# An antibody Fv against a Tistrella beta-ketoacyl synthase

The surface that this antibody Fv covered on a beta-ketoacyl synthase from Tistrella was a polar patch of loop and helix, rich in arginine and glutamate. Every structure and effect on binding described here was computed, not measured, and remains a prediction however plausible it seems.

Target sequence: MNTQTTLPGAQQAAAGARAATRPDAAAIEAWLVDYLADRLGRDRSEIRRTERFERMGVDSLAVVSMTGELEEWLGRKVEPTLAYDHPTVQDLAAALAG

Starting design: VH: QVQLVQSGAEVKKPGSSVKVSCKASGGSISKDAIHWVRQAPGQGLEWMGEILQAFGYIDYNQRFKGRVTITADESTSTAYMELSSLRSEDTAVYYCARENGKLGAYAIAIWGQGTLVTVSS VL: DIVMTQTPLSLSVTPGQPASISCRSSQSLLSSDGINYLHWYLQKPGQSPQLLIYEASNRFSGVPDRFSGSGSGTDFTLKISRVEAEDVGVYYCMQYVSIPVTFGQGTKLEIK

Here is the predicted structure of the unmutated complex.
Amino acid sequence: MNTQTTLPGAQQAAAGARAATRPDAAAIEAWLVDYLADRLGRDRSEIRRTERFERMGVDSLAVVSMTGELEEWLGRKVEPTLAYDHPTVQDLAAALAG
Amino acid sequence: QVQLVQSGAEVKKPGSSVKVSCKASGGSISKDAIHWVRQAPGQGLEWMGEILQAFGYIDYNQRFKGRVTITADESTSTAYMELSSLRSEDTAVYYCARENGKLGAYAIAIWGQGTLVTVSS
Amino acid sequence: DIVMTQTPLSLSVTPGQPASISCRSSQSLLSSDGINYLHWYLQKPGQSPQLLIYEASNRFSGVPDRFSGSGSGTDFTLKISRVEAEDVGVYYCMQYVSIPVTFGQGTKLEIK
Repeated sequence: MNTQTTLPGAQQAAAGARAATRPDAAAIEAWLVDYLADRLGRDRSEIRRTERFERMGVDSLAVVSMTGELEEWLGRKVEPTLAYDHPTVQDLAAALAG
Repeated sequence: QVQLVQSGAEVKKPGSSVKVSCKASGGSISKDAIHWVRQAPGQGLEWMGEILQAFGYIDYNQRFKGRVTITADESTSTAYMELSSLRSEDTAVYYCARENGKLGAYAIAIWGQGTLVTVSS
Repeated sequence: DIVMTQTPLSLSVTPGQPASISCRSSQSLLSSDGINYLHWYLQKPGQSPQLLIYEASNRFSGVPDRFSGSGSGTDFTLKISRVEAEDVGVYYCMQYVSIPVTFGQGTKLEIK
């Protein structure tokens, strides 16, 4: 039987706003869905993974905000142009995971 | 009950343009995407493009980009499709169709009656 | 472009007998949200297309329960458990995973 032993005061990942390890495409998709649902005032089920951001009403200013927050969460650079090259939740997450 | 009513049949010469109208009765055209689909005689369905006016979103089938222009006039609840540089192979019935917004994107459920455009010399 | 291939292209059915129509896509229509982005349409003679099945398996409002859709990924089936005279027309599958939206070439159903 393995018991998880942690030192007193074990570090929660210092990146509560940053992924502790390299997130996979599913984790990035989940983050994007949560972000878009909150920003657009929609239920998560309304965020389609293959719908273009522009069709959802995500304009260029919103793309800059989204990629900036995504960059903060990932701990690495995310250029807004990546969201234009990969303009859906599914495509952007795959590009960032790869 | 929402209906889409299209303009009447047209006979056009090669090289000219046609503009087909699509008026929504009983509702706005801005909040649900309007699609244009054509059907050549005896053939299947070919998607031409879409407009979602509320977000200023327009997209075209690349096959038609450069020849097709899709617009909408919210004040008259009317969408338009204009096809330029007409050729004989553009002879078709042209449909407008509206998404059912409750079923999500691309749930194209409400169709106009179709507009026959005949291109002949 | 995603190519949609229907089989058969034509079928003739005795009233009351079942019918089955296949649709195959050149790429998967299954999205990461678990949804297959595939619709079925019927175009009755002289009419505009009408939506029958959305997202592969959901009947649209007013569609009789003798119509059912199934399948996932690249292979989809529309079944009619007992064909009636009013079912005559051309059936199309449609994908919307990527632009351009594309349709199958159609399956003409006739009554024998």

HC and LC mark the binder's heavy and light chains, each numbered sequentially rather than by an antibody scheme. Every variant was made from and compared with the running best, initially the starting design.

## HC CDR1 and the light-chain rim

HC A33→W/LC S31→D was predicted to bind far more weakly. HC A33 had grazed target R55, and LC S31 had hydrogen-bonded to target Q90, but the variant could not be placed reliably. Tryptophan may have crowded the arginine, or aspartate may have replaced the serine hydroxyl poorly.

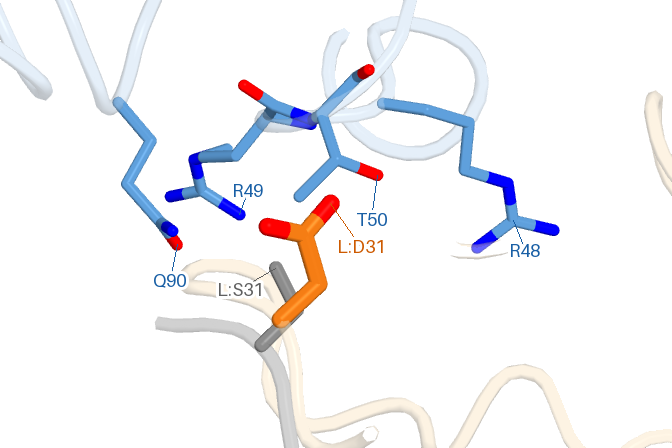
LC S31→D overlaid on the earlier pose near target R49 and Q90, with the old side chain gray, the new one orange and target residues blue. Each close-up shows one of several predicted models, with close polar atoms joined by dashes; the text goes by what most predictions agree on, which may be fewer bonds.

HC A33→E/LC V97→A was predicted to destabilize the complex severely. The original residues had only brushed target R55 and T50, respectively, and no dependable pose remained. Such faint contacts did not explain the loss, especially as an acid near an arginine might have seemed favorable.

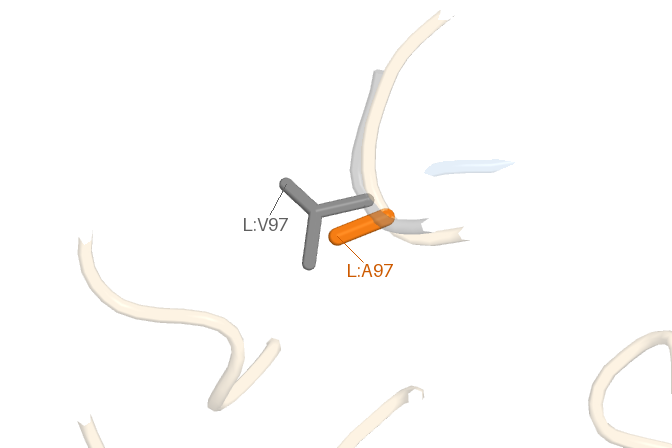
LC V97→A overlaid on the earlier pose, with no target residue close enough to draw.

## HC CDR2 and the flanking loops

With HC E50→W/HC Y57→E, predicted binding diminished sharply. HC E50 had formed a salt bridge with target R55, while HC Y57 had lain against target R52, E54 and R55. The variant had no settled position, plausibly because it gave up both a complementary charge and a broad aromatic surface.

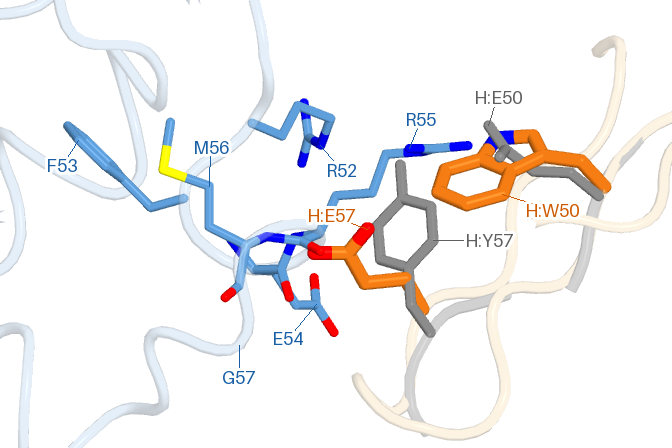
HC E50→W/HC Y57→E overlaid on the earlier pose near target R52, E54 and R55.

HC F55→W/HC Y57→S was predicted to bind much more weakly. HC F55 had rested on target M56 and G57, beside the patch covered by HC Y57, and no trustworthy arrangement emerged afterward. The larger indole may have fitted poorly, or serine may have been too short to replace tyrosine's packing.

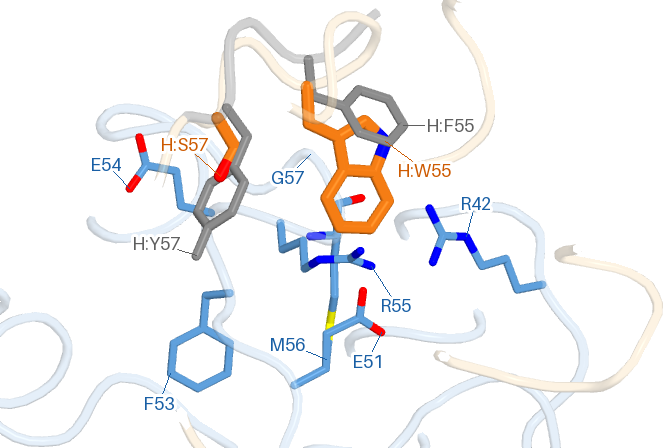
HC F55→W/HC Y57→S overlaid on the earlier pose near target R55, M56 and G57.

For HC A33→W/LC S31→N, the prediction was a greatly destabilized complex. The light touch on target R55 and the hydrogen bond to target Q90 gave way to an uncertain pose. Tryptophan had now fared badly with both a charged and a neutral partner edit, suggesting limited room at HC position 33, although neither variant isolated it.

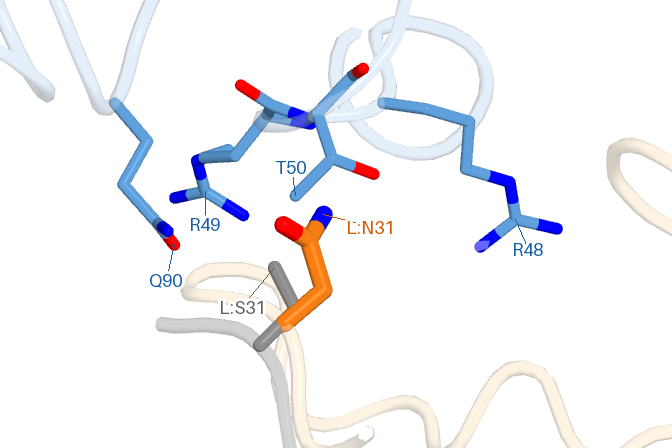
LC S31→N overlaid on the earlier pose near target R49 and Q90.

HC Y57→Q/HC L103→D was predicted to diminish binding greatly. HC L103 had scarcely reached target R48, whereas HC Y57 had covered target R52, E54 and R55. The new contacts could not be established. Every variant lacking this tyrosine had lost heavily, consistent with a need for its ring, though each carried another edit.

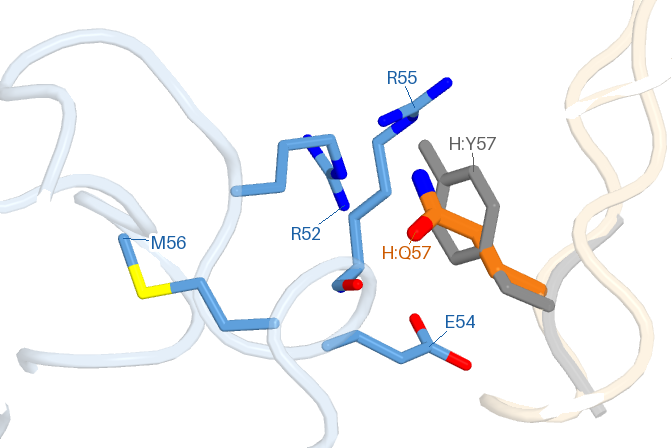
HC Y57→Q overlaid on the earlier pose near target R52, E54 and R55.

## The CDR3 loops at target R48 and T50

LC I35→K/LC V97→Y was predicted to bind more tightly and became the running best. Where valine had skimmed target T50, LC Y97 packed against it, made a backbone hydrogen bond with it and hydrogen-bonded to target Q90. LC position 35 merely traded a faint contact with target R48 for one with target S45.

Nearby, HC Y106 and LC Y96 settled against target R48, LC Y96 adding a backbone hydrogen bond, while LC E55 lost its salt bridge to that arginine. The reach and polar tip of the new tyrosine offered the likelier explanation, but the edits were not separated, and both were carried forward.

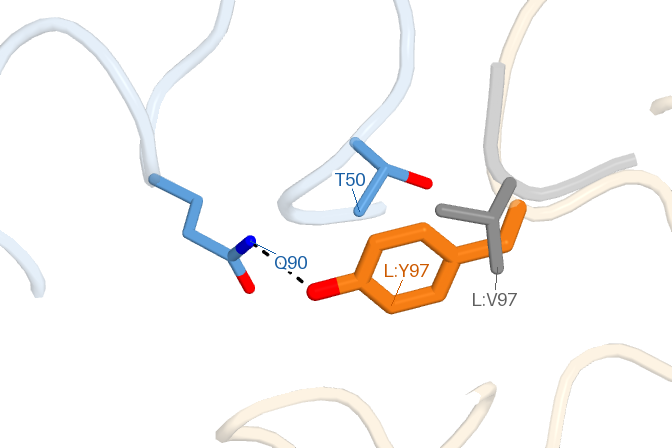
LC V97→Y beside target T50 and Q90.

Much weaker binding was predicted for LC S31→A/LC Y96→H. By then LC S31 only grazed target R49 and Q90, while LC Y96 held target R48 through packing and a backbone hydrogen bond. No reliable pose was found, perhaps because the smaller histidine ring supported the arginine less well.

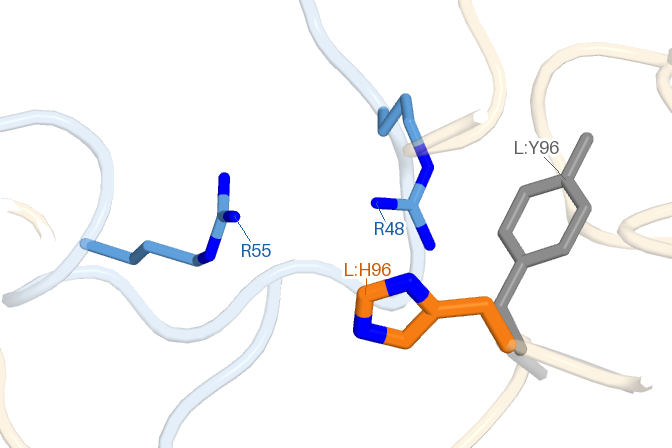
LC Y96→H overlaid on the earlier pose near target R48 and R55.

HC A105→G/LC N58→K was predicted to destabilize the complex strongly. HC A105 had packed against target R48, LC N58 had made no lasting contact, and the variant's placement was unresolved. Glycine may have loosened HC CDR3, or the added lysine may have been unwelcome near an arginine-rich surface.

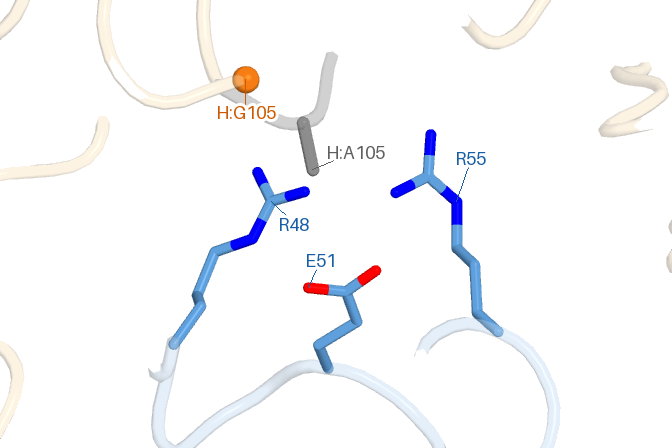
HC A105→G near target R48, E51 and R55.

## HC CDR2, HC CDR3 and the light-chain loops

HC F55→N/LC Y96→H was predicted to bind far more weakly. The replaced rings had lain against target R55, M56 and G57 and against target R48, respectively, and no credible pose survived. A further heavy loss involving LC H96 cast suspicion on the histidine.

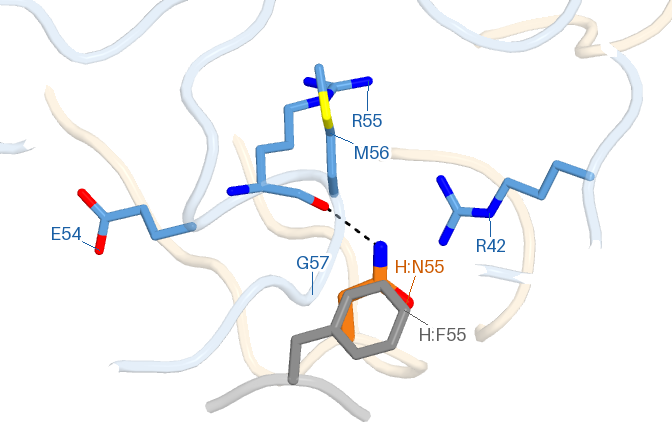
HC F55→N near target R55, M56 and G57.

HC A105→G/LC S31→A diminished predicted binding. The Fv adopted a different pose, in which neither position kept steady contact with the target. Losing the methyl group that had rested on target R48, along with the added flexibility of glycine, may have encouraged the shift.

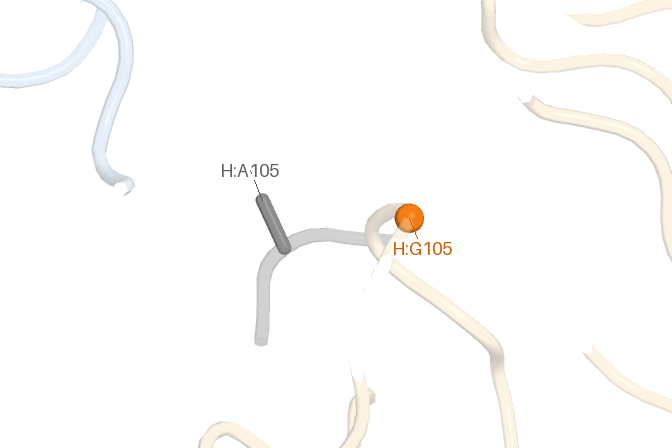
HC A105→G with the old binder overlaid on the new pose and no target residue close enough to draw.

HC F55→N/LC S31→A was predicted to stabilize the complex, and both edits joined the running best. HC N55 gave up phenylalanine's packing on target R55 and M56, stayed against target G57 and hydrogen-bonded to the backbone of target R55. LC A31, like the serine, only brushed target R49 and Q90.

Elsewhere, HC L103 and HC A105 gained backbone hydrogen bonds to target R48, and HC A105 packed against target E51. Target R48 lost its packing with HC Y106 and its backbone hydrogen bond with LC Y96. A small amide may suit the exposed target backbone, although neither edit was tested alone. Their earlier losses probably owed more to their partners, LC Y96→H and HC A105→G.

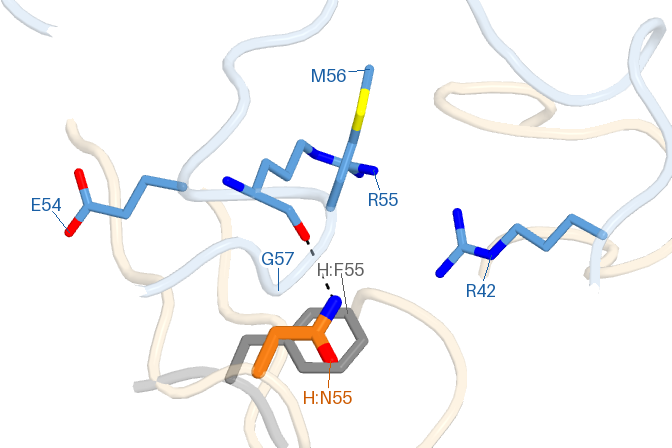
HC F55→N beside target E54, R55, M56 and G57.

## Polar contacts at target R55 and Q90

HC E50→Q/LC S32→W was predicted to diminish binding severely. HC E50 had paired with target R55, and LC S32 had nestled against target Q90, hydrogen-bonding to it and to target E29. The variant lacked a dependable pose, which could reflect the neutralized charge, the bulky indole or both.

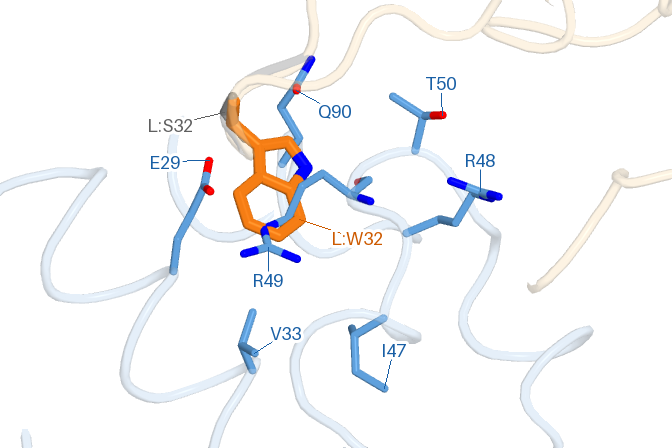
LC S32→W overlaid on the earlier pose near target E29, R49 and Q90.

With HC E99→G/LC S32→T, the Fv was predicted to bind much more weakly. Glycine removed the acid that had formed a salt bridge with target R55, and no clear arrangement remained. Threonine retained a hydroxyl, but its methyl group may have crowded the site beside target E29 and Q90.

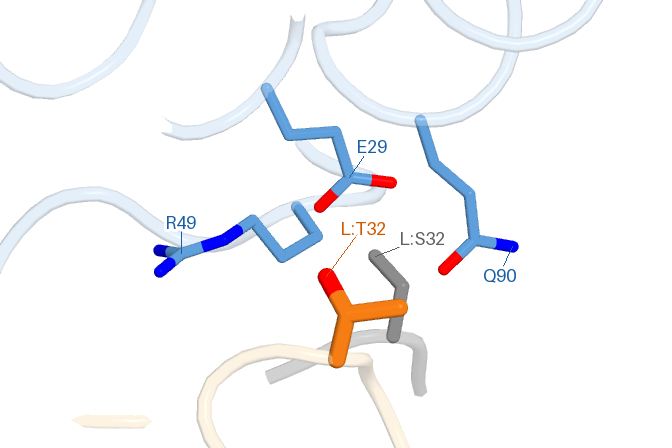
LC S32→T overlaid on the earlier pose near target E29, R49 and Q90.

HC E99→Q/LC Y96→R was predicted to destabilize the complex greatly. The original residues had supplied a salt bridge to target R55 and packing against target R48, and their replacements could not be positioned with confidence. Removing an acid and adding a base probably worked against these arginines.

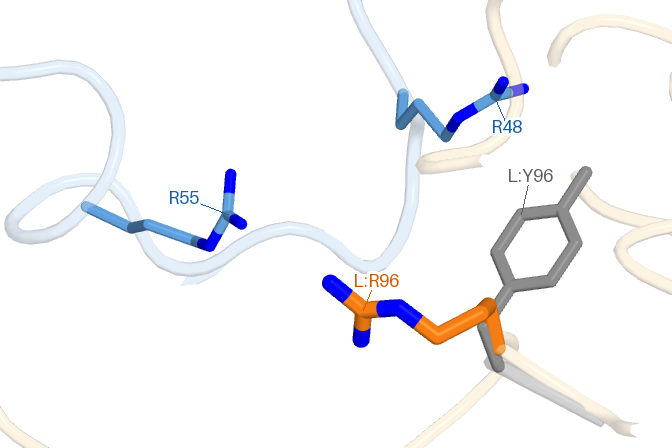
LC Y96→R overlaid on the earlier pose near target R48 and R55.

## The target segment from S45 to E51

HC A105→G/LC K35→I was predicted to bind more weakly. HC G105 only grazed target R48, losing alanine's backbone hydrogen bond there and its packing on target E51. LC K35 had by then been hydrogen-bonding to the backbone of target S45, whereas the restored isoleucine made no steady contact.

New packing by HC L52, HC N55 and HC Y106 apparently did not compensate. HC Y57 also left target R52, and hydrogen bonds from HC Y106 to target R55 and from LC Y37 to the target R49 backbone disappeared. Either a looser loop or the missing lysine amine could have contributed.

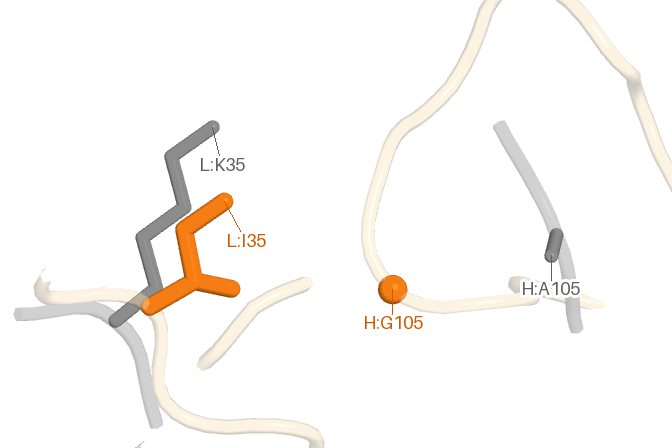
HC A105→G/LC K35→I with the old binder overlaid on the new pose and no target residue close enough to draw.

## The whole interface

The best design overall carried HC F55→N/LC S31→A/LC I35→K/LC V97→Y. It was predicted to bind far more tightly than the starting design, with moderate confidence in the modelled interface.

Final design: VH: QVQLVQSGAEVKKPGSSVKVSCKASGGSISKDAIHWVRQAPGQGLEWMGEILQANGYIDYNQRFKGRVTITADESTSTAYMELSSLRSEDTAVYYCARENGKLGAYAIAIWGQGTLVTVSS VL: DIVMTQTPLSLSVTPGQPASISCRSSQSLLASDGKNYLHWYLQKPGQSPQLLIYEASNRFSGVPDRFSGSGSGTDFTLKISRVEAEDVGVYYCMQYYSIPVTFGQGTKLEIK

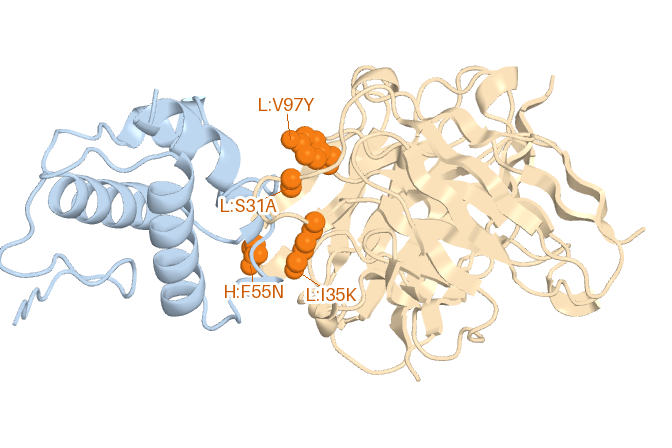
The final complex, with the target pale blue, the binder pale orange and side chains that differ from the start as orange spheres.

The predictions favored surrounding target R55 with acids at HC E50 and HC E99, aromatic rings at HC Y57 and HC Y106, and an amide at HC N55 for its backbone. Around target R48, they favored tyrosines at LC Y37 and LC Y96, backbone hydrogen bonds from HC L103 and HC A105, and an acid at LC E55, whose salt bridge was present again in the final model. The small hydroxyl of LC S32 suited target E29 and Q90, the longer LC Y97 spanned target T50 and Q90, and LC K35 reached the backbone of target S45.

Although edits were only tested in pairs, the predictions argued against removing the acids facing target R55, replacing HC Y57 or LC Y96, enlarging HC A33 or LC S32, and putting glycine at HC position 105.